# Substitutions in a nanobody designed against a RelE/ParE family toxin

The target, a type II toxin-antitoxin system RelE/ParE family toxin from Planomonospora (possibly one domain of it): MARYTVFLDHEAALAASAMPDRVLKEIVSVLGTLAEDPYPGSDMLDPEGPQTERLVVGESVVMTLVINESAHEINVLGVIWTG

The starting binder, a nanobody (VHH): EVQLVESGGGVVQPGGSLRLSCVASRITSSLDLVAWYRQTPGNQRDWLATILNSVFTIYADSVKGRFTVSRDNAKNTVYLQMNSLRPEDTALYYCRDLENGYWGQGTLVTVSS

Co-folded model of the target and the binder:
């Protein structure tokens, strides 16, 4: 079963650089699950927008994602540490 | 007590390649969750990539298509393969065991013509 390839865009990578280890571990764990199938574990970012724009609410983080189905990629646009 | 040791840094021309290695000084550091960072003088360490359990990798978009993280389970070694190197990749490169919070001392990569 092919996993999606996951990339963090510039702003998300900058945020990840500043995260405590505990939060970064959560981000990695959540993205690992989403890489198998990104739809069940996320919500539409905008109910009037495209299905490929997702919102993920974790225990300590909120992430925004764009799924590129033709490239089989997940692009993380934003990561916010909520805690 | 427990140390991570990076190696493989050096001087290379633009467009060149290097492979960095990260090993643990003690068997208790399993390297199941390892991140690579780099740092230039006066700046915060920038996260580049993470590998979990030899199977799941994530990358910063800035290194997409040029860098690959992998793990050799038999050697308990994590690698960062760097291709198509550019002068802006010049930095100290660190691996970090995210499970236990340990850093390596860094290995210098210089990309210059």
């Amino acid at each position: 079963m092919a996993r999606y390839t996951v990339f963090l865009d510039h702003e998300a990578a900058l945020a990840a650089s500043a995260m405590p280890d505990r939060v970064l571990k959560e981000i990695v764990s959540v993205l690992g699950t989403l890489a198998e199938d990104p739809y069940p574990g996320s919500d539409m970012l905008d109910p009037e927008g495209p299905q490929t724009e997702r919102l993920v609410v974790g225990e300590s983080v909120v992430m925004t994602l764009v799924i590129n189905e033709s490239a089989h990629e997940i692009n993380v646009l934003g990561v916010i540490w909520t805690g | 007590e427990v140390q991570l040791v990076e190696s493989g840094g050096g001087v290379v021309q633009p467009g060149g390649s290097l492979r960095l290695s990260c090993v643990a000084s003690r068997i208790t550091s399993s390297l199941d969750l390892v991140a690579w960072y780099r740092q230039t003088p006066g700046n915060q360490r920038d996260w580049l990539a993470t590998i979990l359990n030899s199977v799941f990798t994530i990358y910063a978009d800035s290194v997409k298509g040029r860098f690959t993280v992998s793990r050799d389970n038999a050697k308990n070694t994590v690698y960062l393969q760097m291709n198509s190197l550019r002068p802006e990749d010049t930095a100290l490169y660190y691996c970090r065991d995210l499970e236990n919070g340990y850093w390596g001392q860094g290995t210098l990569v210089t990309v210059s013509s």

The site on the target combines a strand carrying Val6, Phe7 and Leu8 with helical surface running from Ala13 to Ala35. Nonpolar residues such as Leu24, Val28 and Leu31 lie alongside the charged Asp21 and Lys25.

The binder's CDR2 covers target Val28 and its neighbours and forms backbone hydrogen bonds with the strand, while CDR1 and CDR3 meet the stretch from Asp21 to Lys25. Residues are numbered sequentially along each chain, not by an antibody scheme. All structures and binding effects described here are computed, not measured. Each trial modifies the running best, initially the starting binder, and is compared with it.

## Trial 1: Leu33Tyr

Binder Leu33, in CDR1, packs against target Lys25. Replacing it with tyrosine is predicted to impair binding severely. The variant has no reliable placement on the target, so no contact explains the loss, although a poorly accommodated hydroxyl is one possibility.

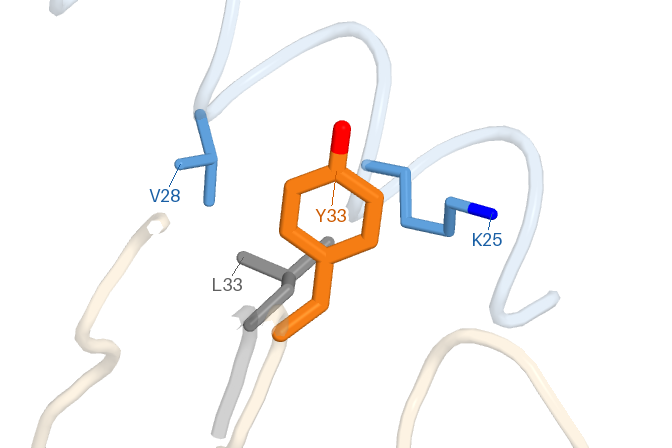
Leu33Tyr beside target Lys25 and Val28, with the old side chain gray, the new one orange and target residues blue. Only one of the repeated predictions is pictured each time, with dashes for its possible hydrogen bonds; some don't hold up in repeat predictions, and the text doesn't count them.

## Trial 2: Arg96Met

Binder Arg96, in CDR3, forms a salt bridge with target Asp21. With methionine here, predicted binding is about the same, and the substitution is not kept. Met96 packs against Asp21, binder Leu98 gains contact with Asp21 and Lys25, and binder Glu99 pairs with Lys25. These gains may offset the lost bridge.

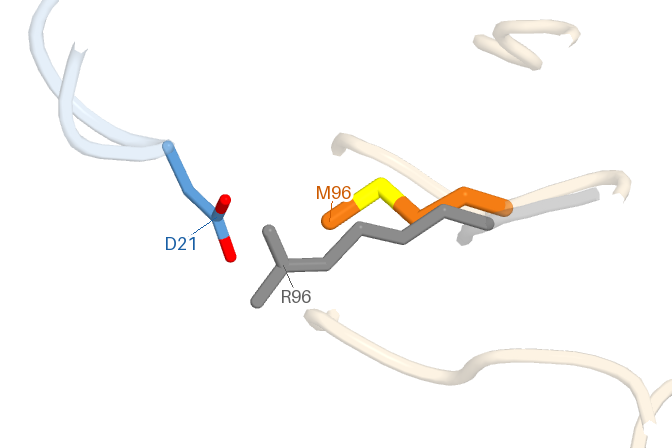
Arg96Met and target Asp21.

## Trial 3: Glu99Gly

Binder Glu99, also in CDR3, only grazes target Lys25. Predicted binding is much weaker with glycine, and the complex cannot be modelled with confidence. The acid may matter more than its slight contact suggests, since opposite charges attract at a distance. Glycine may also loosen the loop.

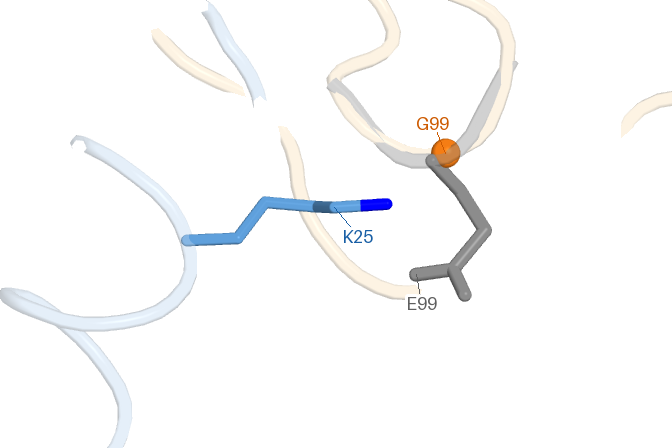
Glu99Gly, laid onto the earlier design's pose, with target Lys25.

## Trial 4: Ile58Leu + Leu98Arg

In the binder, CDR2 residue Ile58 packs against target Val6, Val28 and Leu31, and CDR3 residue Leu98 against target Leu24. The pair of substitutions is predicted to impair binding greatly, leaving no dependable pose. Leucine branches differently from isoleucine, and arginine brings positive charge near target Lys25. Either could be responsible.

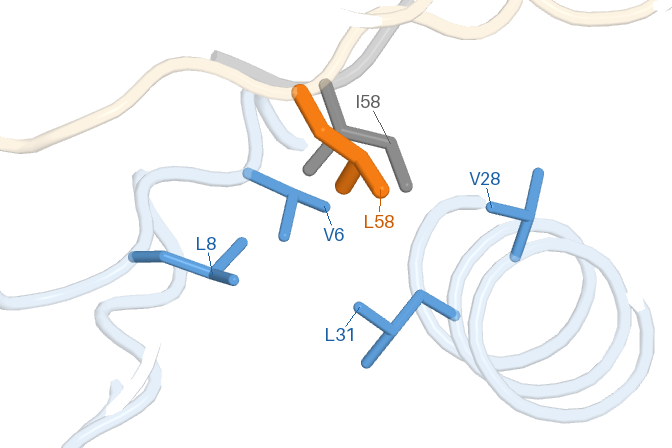
Ile58Leu among target Val6, Leu8, Val28 and Leu31.

## Trial 5: Leu98Ser + Glu99Gln

Binder Leu98 rests on target Leu24, while Glu99 lies at the fringe of target Lys25. Making one small and polar and the other neutral gives far weaker predicted binding. Ser98 merely brushes target Asp21 and Lys25, and Gln99 forms a backbone hydrogen bond to Lys25. That bond seems a poor exchange for losing both nonpolar packing and a negative charge.

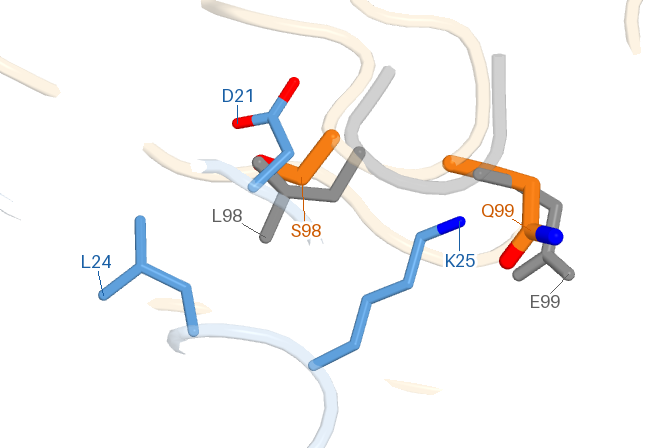
Leu98Ser + Glu99Gln with target Asp21, Leu24 and Lys25.

## Trial 6: Phe56Trp

Binder Phe56, in CDR2, lies against target Val6, Val28, Leu31, Gly32 and Ala35. Tryptophan is predicted to impair binding sharply, and no convincing complex emerges. A glycine in a helix leaves a shallow hollow that can seat a flat ring. This one plausibly fits a phenyl group but not the larger indole.

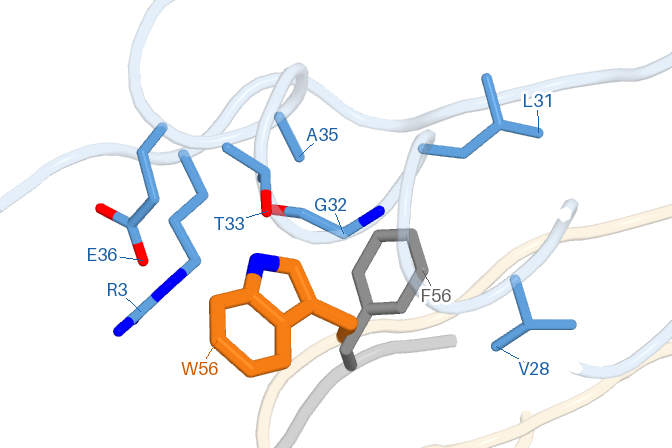
Phe56Trp against the target surface that includes Val28, Leu31, Gly32 and Ala35.

## Trial 7: Arg96Thr + Glu99Asp

Binder Arg96 pairs with target Asp21, and Glu99 makes only marginal contact with target Lys25. Together the substitutions are predicted to improve binding, and this variant becomes the running best.

Thr96 has no persistent target contact, but Asp99 forms a salt bridge with Lys25. In the framework, binder Gln44 gains packing on target Ala18, and Arg45 hydrogen-bonds to the backbone of target Ser17 and Met19. Binder Ile58 loses target Leu31. The shorter acid may hold its charge in a better place, although its effect cannot be separated from that of Thr96.

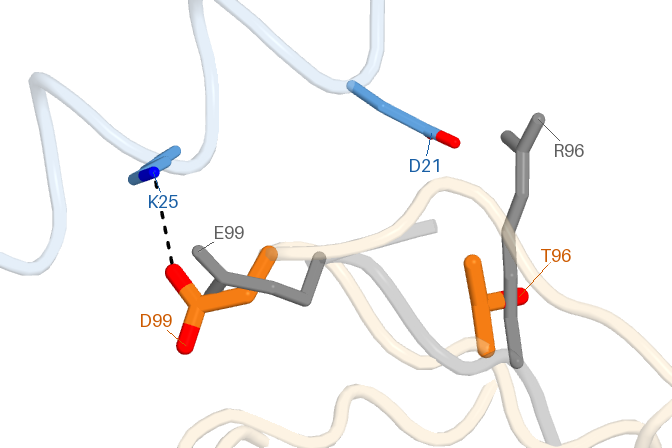
Arg96Thr + Glu99Asp with target Asp21 and Lys25.

## Trial 8: Asp99Phe

Binder Asp99 now pairs with target Lys25. With phenylalanine in its place, predicted binding is much weaker and the binder's placement becomes uncertain. Glycine, glutamine and phenylalanine differ widely but all lack the negative charge, which points to charge as the useful property here.

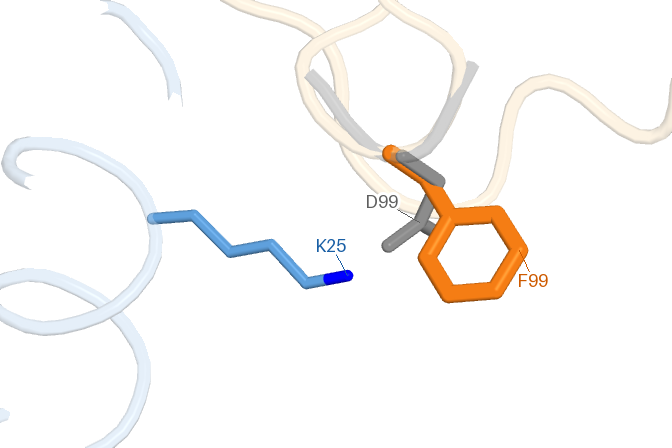
Asp99Phe, laid onto the earlier design's pose, with target Lys25.

## Trial 9: Val55Met

Binder Val55, in CDR2, makes glancing contact with target Arg3. Methionine leaves predicted binding essentially unchanged and is not adopted. It reaches Arg3 no better, as suits a peripheral position. Binder Gln44 loses target Ala18 and Arg45 loses a salt bridge with target Asp21, suggesting that these framework contacts contribute little.

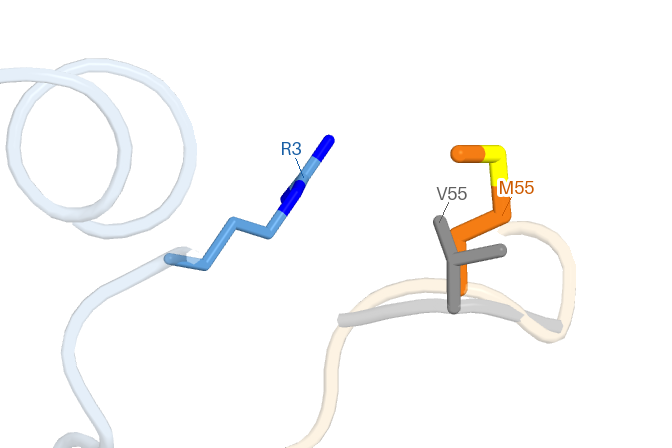
Val55Met beside target Arg3.

## Trial 10: Ile58Val

In the running best, binder Ile58 packs only against target Val6. Predicted binding is stronger with valine, which is carried forward. Val58 touches both Val6 and Val28 of the target, while the same Gln44 and Arg45 contacts drop away as in trial 9. Valine keeps the β-branch that leucine lacks and is one carbon smaller than isoleucine, which may let CDR2 settle more snugly.

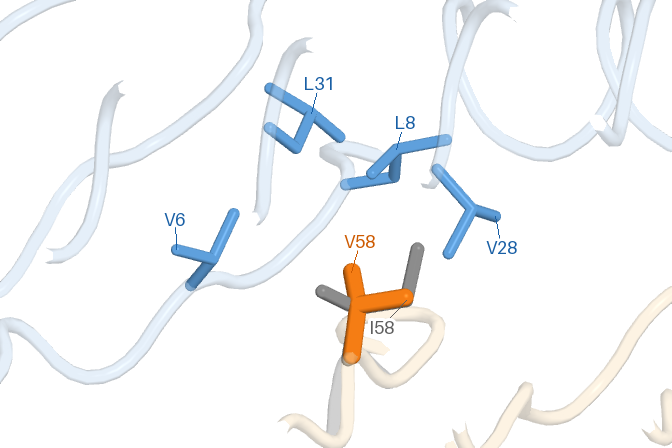
Ile58Val among target Val6, Leu8, Val28 and Leu31.

## Trial 11: Leu33Arg

Binder Leu33 still lies against target Lys25. Arginine is predicted to impair binding heavily, and the model finds no trustworthy arrangement of the chains. Repulsion is a likely cause, since the substitution sets a positive charge beside the lysine that binder Asp99 engages.

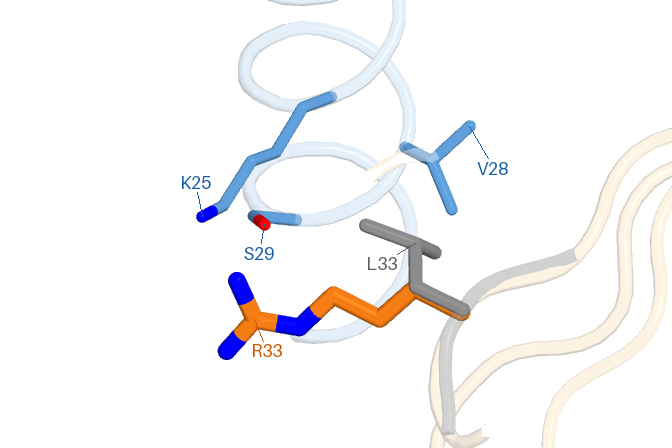
Leu33Arg, laid onto the earlier design's pose, with target Lys25, Val28 and Ser29.

## Trial 12: Ala35Asn + Tyr59Met + Leu98Tyr

Binder Ala35, in CDR1, just reaches target Leu24. Binder Tyr59, in CDR2, forms backbone hydrogen bonds with target Val6 and Leu8 and packs on Phe7, while Leu98 contacts target Asp21, Leu24 and Lys25. Predicted binding is far weaker for the triple variant.

Met59 preserves the strand contacts, and Asn35 only skims target Asp21 and Leu24. Tyr98 packs on target Asp21, Arg22 and Lys25 but leaves Leu24. Poorer nonpolar cover of Leu24 may outweigh new contacts from binder Gln44 and Arg45, though no one substitution can be blamed.

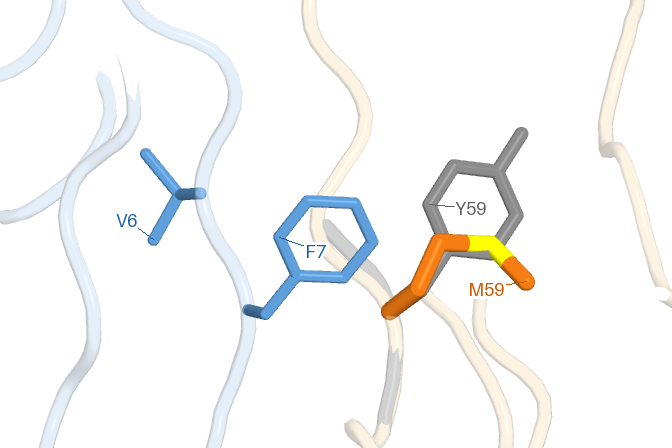
Tyr59Met with target Val6 and Phe7.

## Trial 13: Leu33Val + Ser54Gly + Thr96Arg

Binder Leu33 touches target Lys25, whereas Ser54, in CDR2, and Thr96 have no lasting contact with the target. This combination is predicted to improve binding and becomes the running best.

Val33 keeps the Lys25 contact, and Gly54 remains clear of the target. Arg96 packs against target Asp21 and restores the original salt bridge, while binder Arg45 loses its hydrogen bonds to target Ser17 and Met19. Having Arg96 and Asp99 together, each facing an opposite charge, is an attractive explanation, but the smaller valine or the flexible glycine may also contribute.

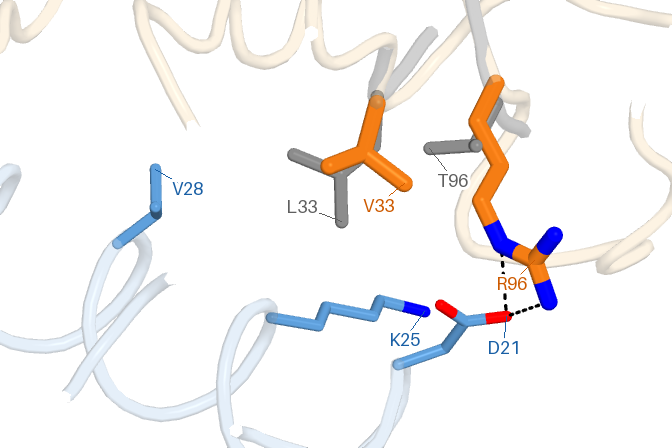
Leu33Val and Thr96Arg with target Asp21, Lys25 and Val28.

## Trial 14: Phe56Leu + Arg96His + Leu98Asn

Binder Phe56 spans the patch around target Gly32, Arg96 pairs with target Asp21, and Leu98 packs on Asp21 and Leu24. Changing all three is predicted to impair binding greatly.

Leu56 retains only Gly32. His96 and Asn98 both hydrogen-bond to Asp21, and Asn98 also reaches the target backbone, but the salt bridge is gone. Binder Trp47 and position 98 both lose target Leu24, and Val58 loses target Val28. New hydrogen bonds, which must compete with water, probably cannot repay so much lost packing.

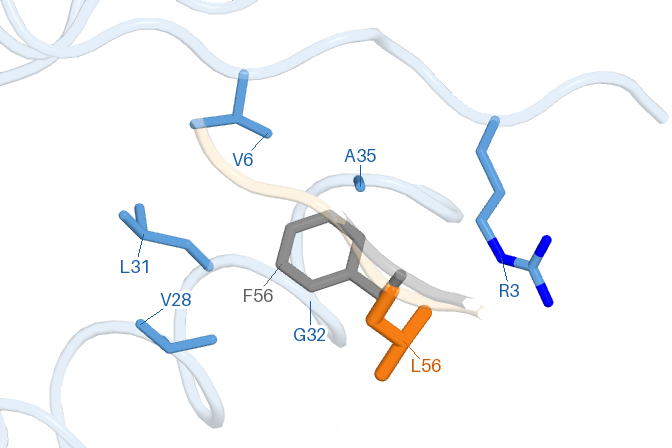
Phe56Leu near target Val6, Val28, Leu31, Gly32 and Ala35.

## Trial 15: Leu52Pro + Tyr59Trp

Binder Leu52, in CDR2, rests on target Val28, and Tyr59 runs alongside the target strand. With both replaced, predicted binding is much weaker. Pro52 and Trp59 keep their predecessors' partners, and binder Val58 trades target Val6 for Leu31, so the contacts explain little. Proline may strain the CDR2 backbone, but the bulk of tryptophan cannot be ruled out.

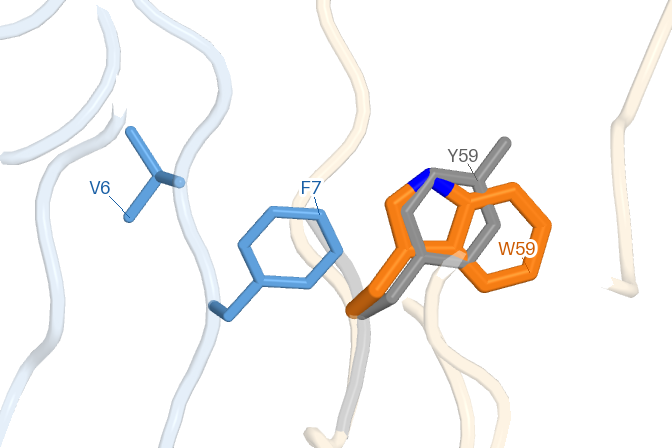
Tyr59Trp with target Val6 and Phe7.

## Trial 16: Phe56Asn + Tyr59Arg

Binder Phe56 covers the nonpolar patch from target Val6 to Ala35, and Tyr59 pairs with the strand and touches target Phe7. Predicted binding is weaker with these two polar replacements. Arg59 maintains the strand contacts, whereas Asn56 hydrogen-bonds to target Arg3 and keeps only Gly32 of the patch. Binder Leu52 gains target Ser29 and Val58 gains Leu31, perhaps softening the loss. The missing phenyl ring is the likelier cause, though it is not isolated.

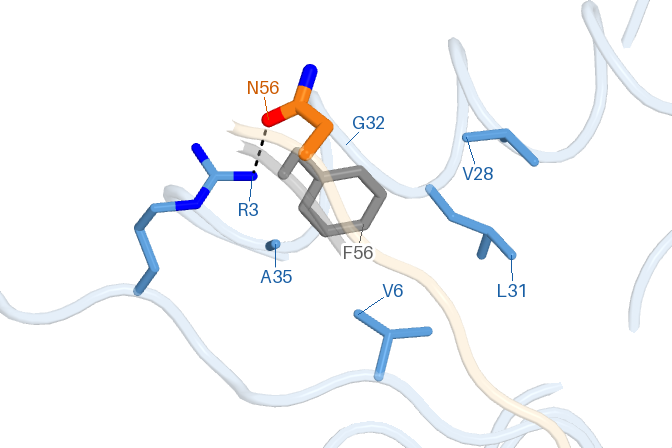
Phe56Asn near target Arg3, Val6, Val28, Leu31, Gly32 and Ala35.

## Trial 17: Val33Phe

Binder Val33 packs against target Lys25. Phenylalanine makes no appreciable difference to predicted binding, so valine stays. The ring reaches target Val28 as well as Lys25, without evident benefit. Since a ring fits here, size alone is unlikely to explain the tyrosine result in trial 1, where the hydroxyl or the different surrounding sequence may have mattered.

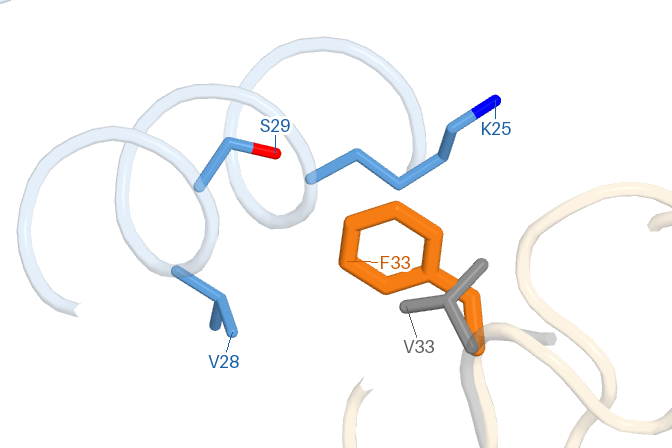
Val33Phe beside target Lys25, Val28 and Ser29.

## Trial 18: Val33Trp + Tyr59Leu

Binder Val33 touches target Lys25, and Tyr59 contacts target Val6, Phe7 and Leu8. Predicted binding holds about level, and the running best is unchanged. Trp33 spreads over target Lys25, Val28 and Ser29, while binder Val58 shifts from Val28 to Leu31. Leu59 keeps the backbone hydrogen bonds and the Phe7 contact, like every replacement there, which suggests that the strand pairing depends little on this side chain.

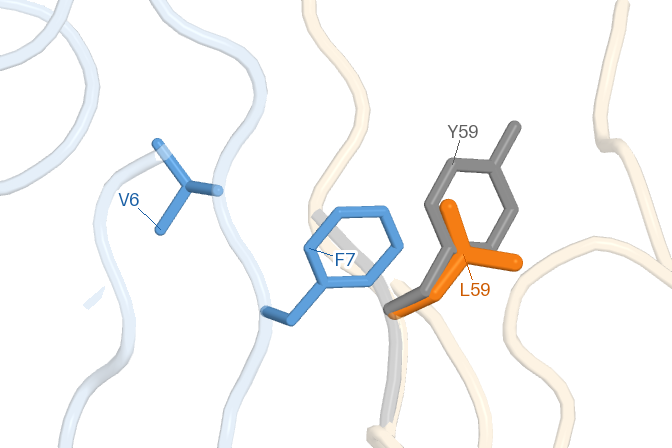
Tyr59Leu with target Val6 and Phe7.

## Trial 19: Leu98Ile

Binder Leu98 packs against target Asp21 and Leu24. Predicted binding is similar with isoleucine, and leucine is retained. Ile98 keeps Asp21 but loses Leu24, so that contact is not essential by itself. The aliphatic character of the side chain may matter more than its exact partner.

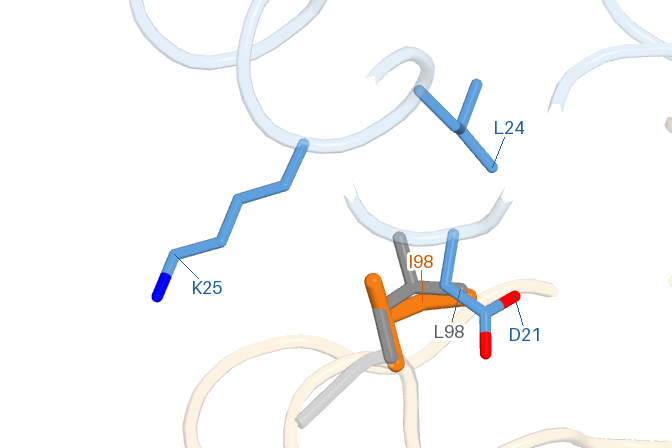
Leu98Ile with target Asp21, Leu24 and Lys25.

## The resulting design

The best design overall comes from trial 13: EVQLVESGGGVVQPGGSLRLSCVASRITSSLDVVAWYRQTPGNQRDWLATILNGVFTVYADSVKGRFTVSRDNAKNTVYLQMNSLRPEDTALYYCRDLDNGYWGQGTLVTVSS

It differs from the start by Leu33Val + Ser54Gly + Ile58Val + Glu99Asp, with Arg96 having been replaced and then restored. Its interface is modelled with confidence, and its predicted binding is much stronger than that of the starting binder.

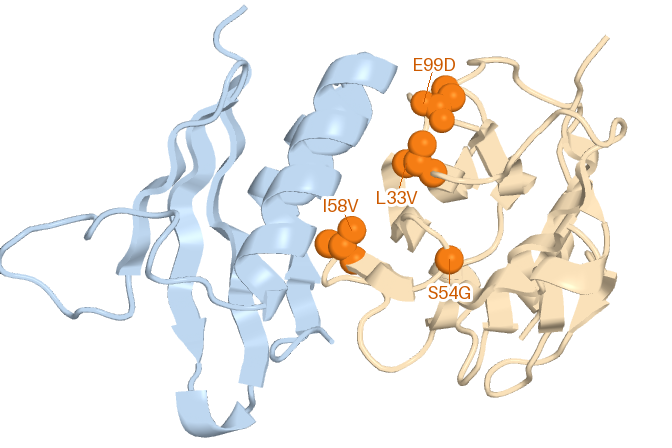
The whole final complex, with the target pale blue, the binder pale orange and the side chains that differ from the start as orange spheres.

## What this target wants from a binder

The predictions favor close nonpolar packing on target Val6, Val28 and the surface around Gly32. Binder Phe56 is the best residue tried at its position, and the small, β-branched Val58 is preferred beside it, with Thr50 and Leu52 also covering Val28.

The modelled interface further rests on backbone hydrogen bonds from binder positions 59 and 61 to the target strand. Binder Trp47 packs on target Leu8, Ala13, Ala16, Ser17 and Leu24, and Lys64 pairs with target Glu73. Residues 47, 50, 61 and 64 were never varied, so their preferences are unknown.

At the charged edge, the predictions favor an acid at binder position 99, facing target Lys25, and leucine or isoleucine at 98. Arg96 complements target Asp21 in the best design, though its salt bridge appears more dispensable than the acid at 99. Position 33 accepts nonpolar side chains of various sizes.

The predictions argue against arginine or tyrosine at binder position 33, a larger ring at 56 and loss of the charge at 99. Smaller residues at 56, polar residues at 98 and proline at 52 also warrant caution, although they were tried only alongside other substitutions.